# Fitting a nanobody to a bacterial ACT domain protein

The starting design was a 121-residue nanobody, modelled against the strands and adjoining loops of a bacterial ACT domain-containing protein.

Target sequence: MPKTTQLTLTLESKPGVLAKISQALAGAGVNITAICAAETAGRGKIRMVVSDPARAKEALTAAKLRCGEEPALMVTLEDRPGALARVAEKLAAAKINIKCAYATTGGMGGSTTVVLSVSNVDKAASVLGV

Starting nanobody: QVQLQESGGGLVQAGGSLRLSCAASGRSIKDYDVGWYRQAPGKERELVATIDDLGVPDYADSVRGRFTIARDNAKNTVYLQMNSLNPEDTAVYYCNAVLEGGLFMPPLEYWGQGTQVTVSS

Folding the sequences together gives this model.
């Protein structure tokens, strides 16, 4: 499942925002598969992959939180040294910027699934053979 | 280099409306998050509204329902429609554009020079 829908929130960085998001999604029965929160210039970006994007957007809107949708890649990495480095090297050679890389909450067996938020998802998928 | 030029400020009576423009030049800002900030005399600069590169707006509670931010990427311009103005909205309004960096790339941030908005009683 190479491409996935990422929800992105851009909002003022304040304590408690992540709790508010988590509570809204829990109330709607939506699981968070992966989440990343970052801050740039006093503004927060929260990126997540969820079990039901449409229900998630509805629940967030009811909590007065707006989000956008954009594609991201889910990449399964071998449980071996250098797996992430190989992915990063391929993307760098193709001049694809990695905005964010974050792990899923499930599956810790012999492999790890990572969400890549990148500047060009279609090119990244092609370069990585996914 | 991105240069930002605000316009549309002025004097307006309470209850009135103004539309601010933030015109960008040099490069396209379609991939930038754009925000409007304001600074009243003797107060700290505060965020008023943002619109991200996905076109999703967000607003400070003090202006929610009265102000609308929109972007027109074809014109390389972001607008702030301000309705139902009151004297507490009096401030210098600044446009800000931020390009999010990457894992090893710093972000880029640009500011306009500001435009005065004065709301009389």

Residues are numbered sequentially along each chain, not by an antibody scheme, and belong to the nanobody unless marked as the target's. CDR2 lay across target Thr8, Thr10 and the stretch from Arg66 to Glu70. Asp33 in CDR1 and Glu100 in CDR3 formed salt bridges with target Lys45 and Arg47, respectively, and CDR3 reached on to target Asn97 and Ile98.

All structures and binding outcomes here were computed, and none was measured. Each trial mutated the best design so far, called the template.

## CDR3 near target Ala41

The first trial, Val98→Ile, enlarged a CDR3 side chain that rested on target Ala41. Its predicted affinity roughly equalled that of the template, so valine stayed. Isoleucine leaned on target Arg43 instead, and Pro57 met target Arg66. The extra methyl group apparently rearranged the packing without improving it.

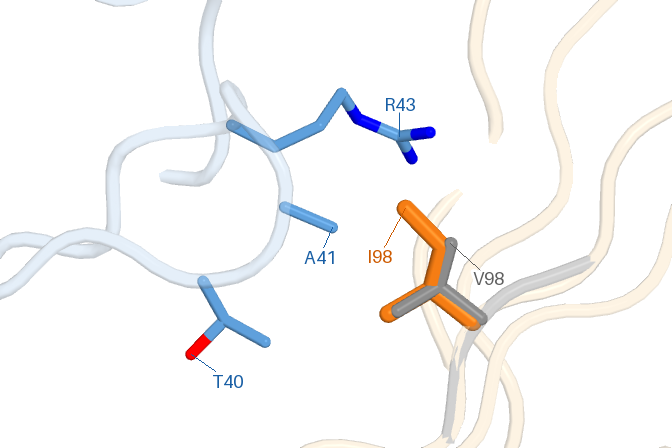
Val98→Ile beside target Thr40, Ala41 and Arg43, with the old side chain gray, the new one orange and target residues blue. Dashes in these pictures mark polar contacts in a single prediction; the text goes by what most predictions agree on, which may be fewer bonds.

## CDR2 across target Thr10 and Arg66

Val56→Arg replaced a small CDR2 side chain lying against target Arg66 and Cys67. Versus the template, predicted binding was far weaker, and no reliable pose emerged. A long, positive side chain probably suited neither the space nor the target arginine beside it.

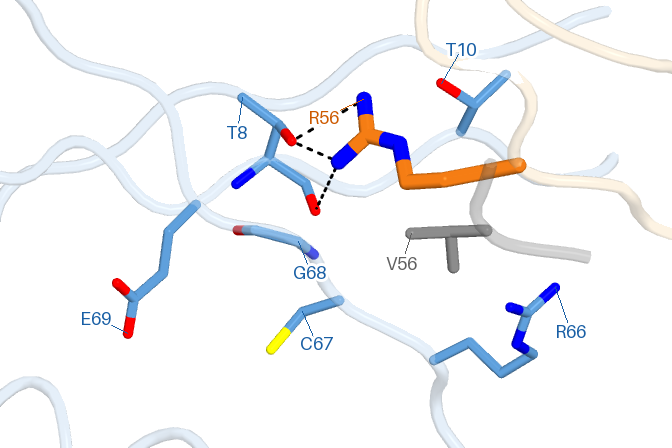
Val56→Arg near target Arg66, Cys67 and Gly68.

Asp52→Thr changed a CDR2 residue that sat against target Thr10 and hydrogen-bonded to it. The mutation seemed to hurt predicted binding badly, leaving the nanobody's placement uncertain. Threonine can also form hydrogen bonds, so aspartate's charge or shape may have mattered more than polarity alone.

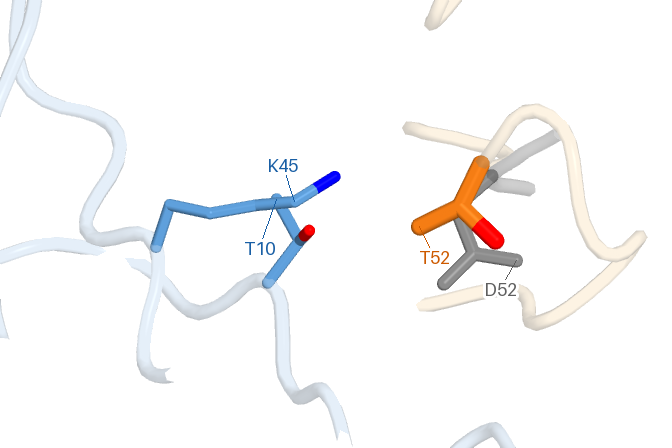
Asp52→Thr beside target Thr10 and Lys45.

Asp52→Pro exchanged that same partner of target Thr10 for a rigid ring. Its predicted affinity trailed the template's by a wide margin, with no dependable pose to inspect. Proline removes the carboxylate and constrains the backbone, and either could have unsettled the loop.

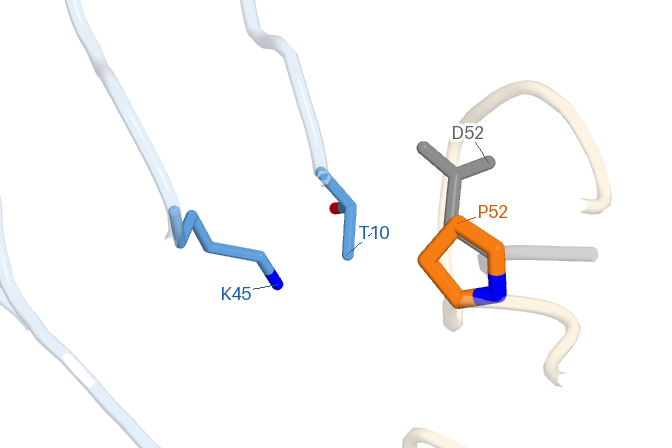
Asp52→Pro beside target Thr10 and Lys45.

The next trial combined Asp33→Asn, at CDR1's salt bridge to target Lys45, with Val56→Asp, at the contact with target Arg66 and Cys67. Against the template, the pair was predicted to bind far more weakly, and the complex could not be modelled with confidence. Neutralizing the bridge or putting a charge at a packing position might each have been responsible.

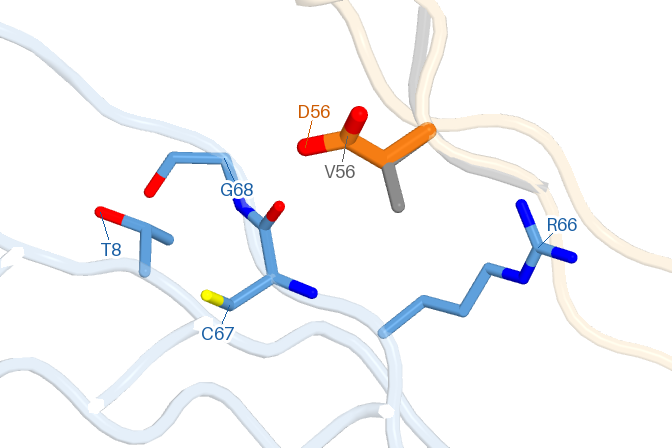
Val56→Asp, with the variant laid onto the earlier design's pose, near target Arg66, Cys67 and Gly68.

## The CDR3 tip at target Asn97 and Ile98

Gly102→Phe and Leu103→Val came together. The glycine had only grazed target Asn97, Ile98 and Lys99, while the leucine's backbone hydrogen-bonded to that of target Ile98. The pair seemed to hurt predicted binding. Val103 kept the backbone bond and packed against target Ile98, and Phe102 settled on target Asn97, which Met105 no longer touched. The ring may simply have displaced an existing contact, though the contacts did not clearly explain the decline.

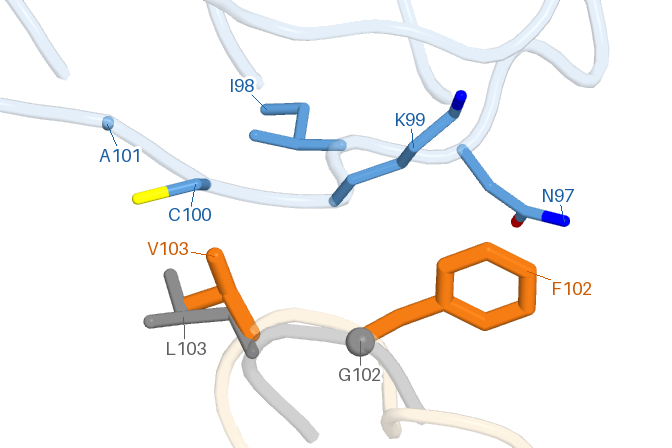
Gly102→Phe and Leu103→Val along target Asn97, Ile98 and Lys99.

## CDR2 from target Glu70 to Arg43

Asp53→Glu lengthened a residue that skimmed target Lys45 and Lys99, while Leu54→Ile reshaped one nestled against target Thr8, Gly68 and Glu70. The affinity expected from the pair fell below the template's. Glu53 formed salt bridges with both lysines but came close to the negative target Glu70, and Ile54 retained only its contact with that glutamate. Among other shifts, Met105 left target Asn97. Repulsion and poorer packing may have outweighed the new bridges.

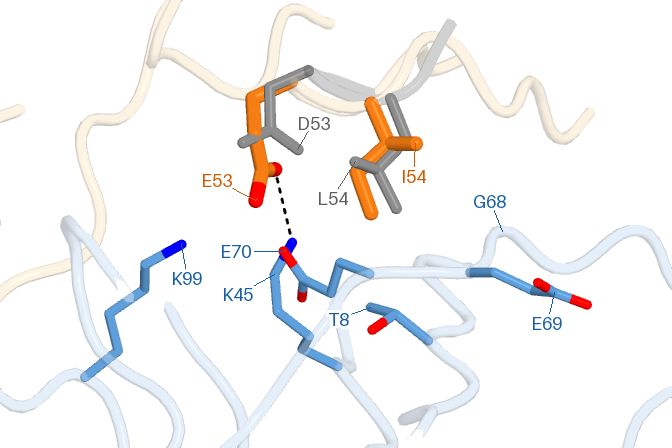
Asp53→Glu and Leu54→Ile among target Thr8, Lys45, Glu70 and Lys99.

Asp52→Phe put an aromatic ring in place of the hydrogen bond to target Thr10. Compared with the template, modelled binding was far weaker, with no trustworthy pose. Since polar, rigid and bulky replacements had fared alike, the likeliest cause was the loss of aspartate itself.

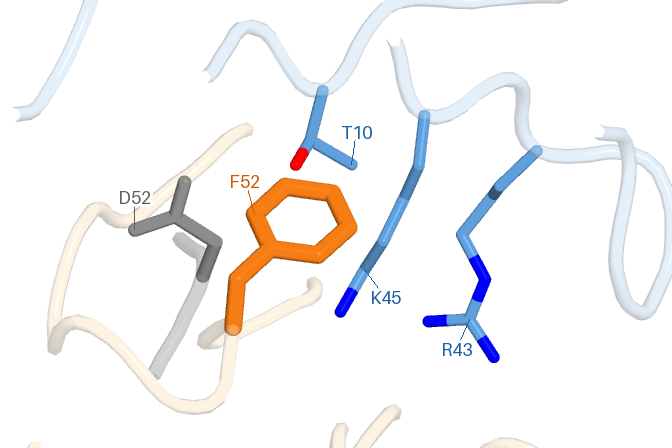
Asp52→Phe near target Thr10, Arg43 and Lys45.

Thr50→Ile altered the start of CDR2, where threonine leaned on target Arg43. This seemed to help predicted binding, and Ile50 joined the template. It kept the arginine contact and reached target Leu11, while framework Tyr37 gained a hydrogen bond to target Arg43. A larger nonpolar side chain plausibly fitted better between the leucine and the arginine's hydrocarbon stem.

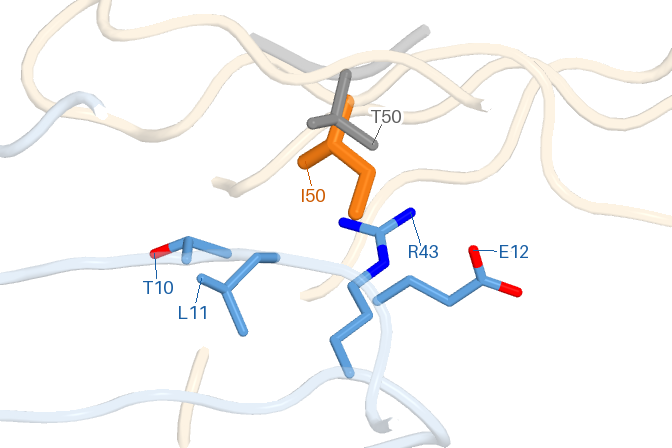
Thr50→Ile among target Thr10, Leu11, Glu12 and Arg43.

## CDR3 between target Ala41 and Asn97

Val98→Thr added a hydroxyl at the contact with target Ala41, and Gly102→Gln added a side chain where glycine had brushed target Asn97 through Lys99. Together they gave a predicted affinity behind the template's. Thr98 hydrogen-bonded to target Arg43, Gln102 did so to target Asn97, and Asp61 paired with target Lys14. However, Asp33 lost a backbone hydrogen bond to target Arg43, and Ile50 slipped off target Leu11. The new polar contacts perhaps did not repay those losses.

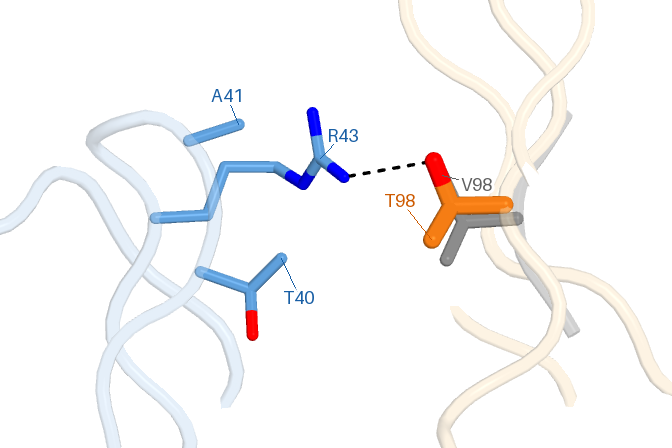
Val98→Thr beside target Thr40, Ala41 and Arg43.

## CDR2 along target Arg66 to Glu70

Leu54→Lys placed a positive charge where leucine lay against target Gly68 and Glu70. Versus the template, computed binding was weaker. Lysine formed a salt bridge with the glutamate but left the glycine. Elsewhere, Asp61 paired with target Lys14 and Tyr37 lost its bond to target Arg43. Salt bridges compete with water, so leucine's snug fit was probably worth more.

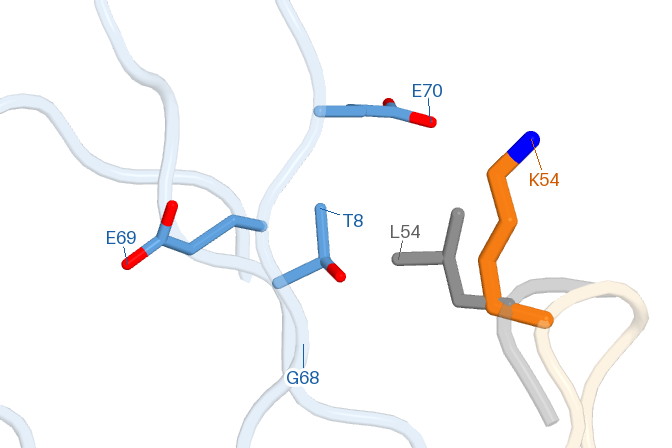
Leu54→Lys near target Thr8, Gly68 and Glu70.

Asp58→Asn neutralized a CDR2 residue in only glancing contact with target Thr10, Leu11 and Glu12. The mutation appeared to help predicted binding and was carried forward alongside Ile50. Asparagine hydrogen-bonded to the backbone of target Thr10 and Arg66 and packed against target Leu11 and Arg66. Ile50 shifted from target Leu11 to Thr10, and framework Arg64 met target Lys64. Unlike a carboxylate, an amide both donates and accepts hydrogen bonds and is easier to bury, which likely let it tuck in.

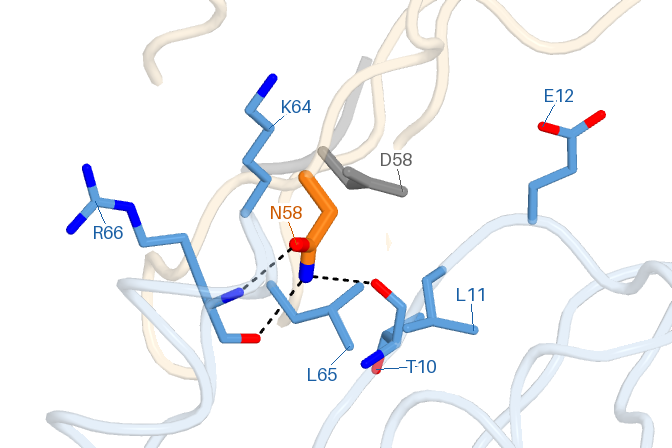
Asp58→Asn among target Thr10, Leu11, Glu12 and Arg66.

Asn58→Ile then swapped that amide, bonded to the backbone of target Thr10 and Arg66, for a branched hydrocarbon. Its expected affinity trailed that of the new template. Isoleucine touched only target Thr10, and although neighboring residues gained some contacts, they lost others. Giving up both the backbone bonds and the packing against target Leu11 and Arg66 was the probable cost.

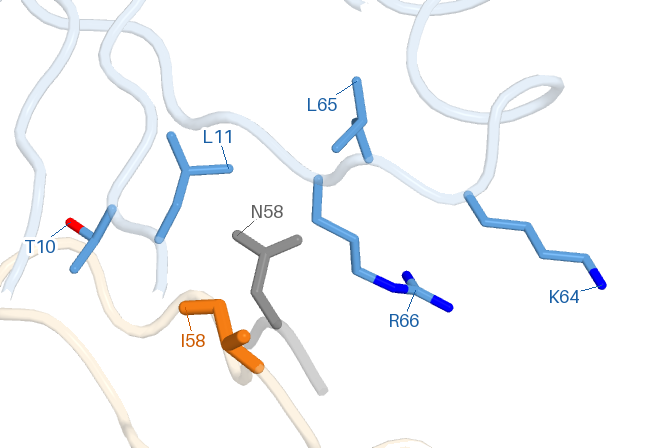
Asn58→Ile near target Thr10, Leu11 and Arg66.

## CDR1 and CDR3 around target Arg43

Asp33→Pro was paired with Val98→Asp. Asp33 had made a backbone hydrogen bond to target Arg43 and a salt bridge to target Lys45, while Val98 now rested on the same arginine. Set against the template, predicted binding was far weaker. Asp98 gained a salt bridge with target Arg43, but Pro33 merely brushed target Thr10, and CDR3 lost packing against target Thr40 and Lys45. Losing Asp33's bonds was a plausible cause, though the mutations were not separated.

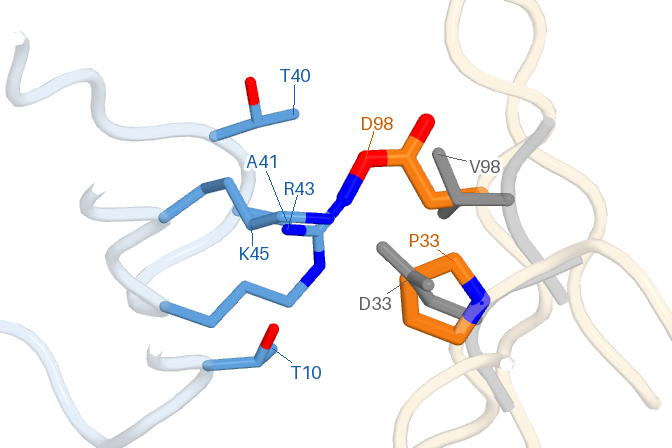
Asp33→Pro and Val98→Asp around target Thr10, Arg43 and Lys45.

## CDR2 between target Leu11 and Glu70

Asn58→Trp put a large ring system where asparagine bonded to the target backbone and touched target Leu11 and Arg66. It seemed to matter little for predicted binding, and the template kept asparagine. Tryptophan lay on target Leu11 and Glu12, while Phe104 reached target Ala88. Broader packing may have made up for the missing hydrogen bonds. Both asparagine and tryptophan engaged target Leu11, whereas aspartate and isoleucine did not pack there.

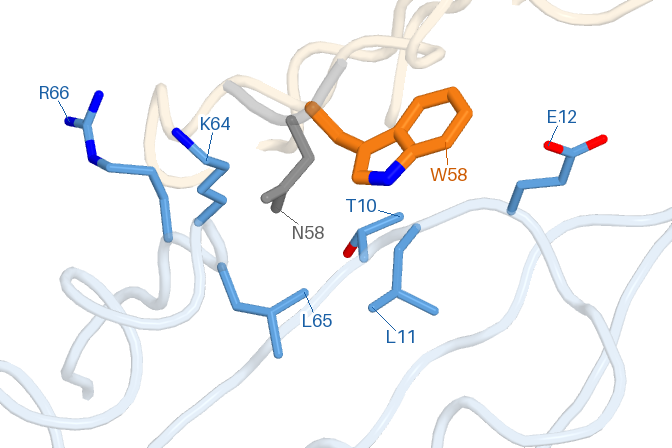
Asn58→Trp near target Leu11, Glu12 and Arg66.

Asp52→Tyr came with Leu54→Thr. In this template Asp52 only skirted target Thr8, Thr10 and Lys45, and Leu54 sat against target Gly68 and Glu70. The pair's predicted affinity fell far short of the template's, and no convincing pose was found. This echoed the other Asp52 replacements, although Thr54 may have contributed. Aspartate's light contacts did not explain such sensitivity, so it may have helped shape the loop.

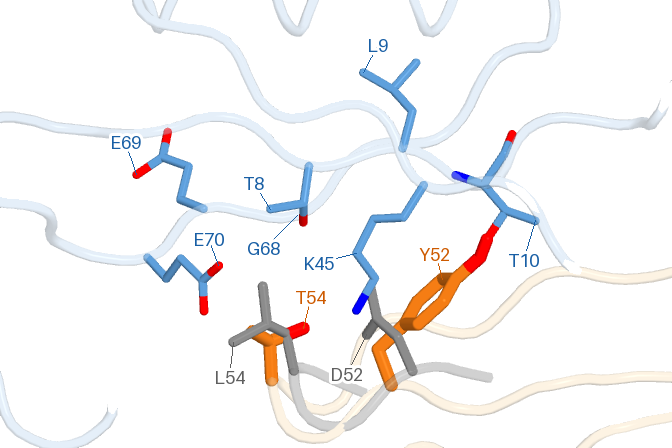
Asp52→Tyr and Leu54→Thr near target Thr8, Thr10, Lys45 and Glu70.

Asp53→Tyr changed a residue with no lasting target contact, and Val56→Ile enlarged the one on target Arg66 and Cys67. Versus the template, modelled binding was stronger, and both mutations were kept. Tyr53 hydrogen-bonded to target Arg47 and Glu70 and lay against the latter. Ile56 extended valine's contacts to target Gly68, and Leu54 regained target Thr8. Either mutation could have driven the gain, tyrosine by replacing a negative charge near the glutamate, or isoleucine by filling more space.

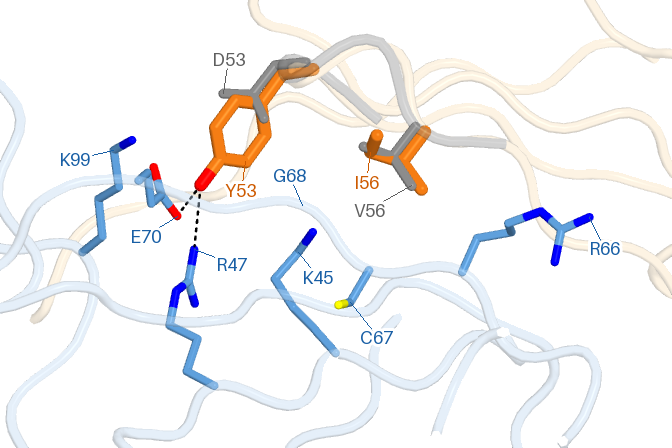
Asp53→Tyr and Val56→Ile among target Arg47, Arg66, Cys67, Gly68 and Glu70.

## CDR1 at target Lys45

Asp33→Leu replaced the residue bonded to target Arg43 and Lys45 with a nonpolar one of similar size. It seemed to hurt predicted binding severely. Leucine rested on target Thr10 and made neither bond, while Tyr53 lost its hydrogen bond to target Arg47, and Asp52 and Leu54 lost packing. Asp33 therefore probably served as an anchor that also held CDR2 in position.

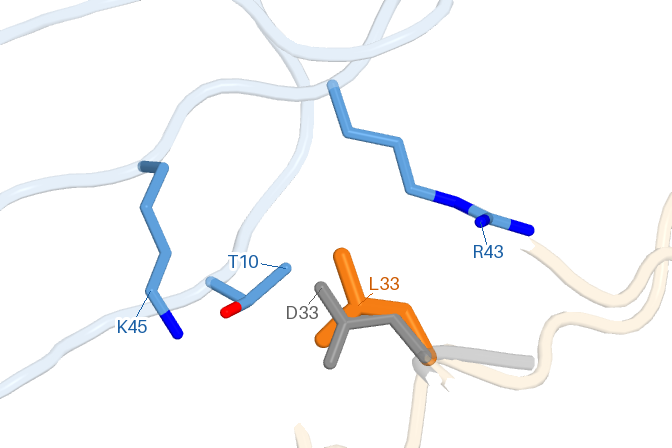
Asp33→Leu beside target Thr10, Arg43 and Lys45.

## The whole interface

The best design carried Thr50→Ile, Asp53→Tyr, Val56→Ile and Asp58→Asn, all in CDR2. It had a confidently modelled interface and was predicted to bind far better than the starting nanobody.

Final nanobody: QVQLQESGGGLVQAGGSLRLSCAASGRSIKDYDVGWYRQAPGKERELVAIIDYLGIPNYADSVRGRFTIARDNAKNTVYLQMNSLNPEDTAVYYCNAVLEGGLFMPPLEYWGQGTQVTVSS

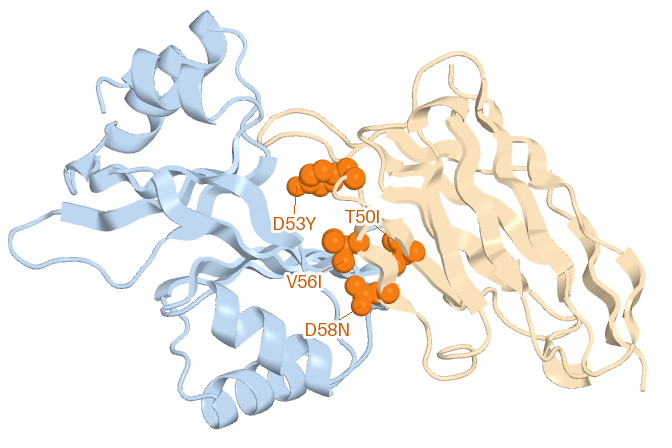
The final complex, with the target pale blue, the nanobody pale orange and side chains that differ from the start as orange spheres.

Against this target, the predictions favored acidic anchors facing its basic patch: Asp33 at target Arg43 and Lys45, supported by Glu100, which was never varied, at target Arg47. They also strongly favored keeping Asp52, despite its modest contacts. In CDR3, Val98 packed against target Arg43 and the Leu103 backbone bonded to target Ile98, and no trial involving that loop improved on them.

Across CDR2, the predictions preferred close-fitting, uncharged side chains. These were aliphatic residues at 50, 54 and 56, tyrosine at 53 (tested only with Ile56), and a residue at 58 able to reach target Leu11, either backbone-bonding asparagine or broad tryptophan. They argued against replacing Asp33 or Asp52, putting charges at 54 or 56, and giving up established packing for an extra salt bridge or hydrogen bond.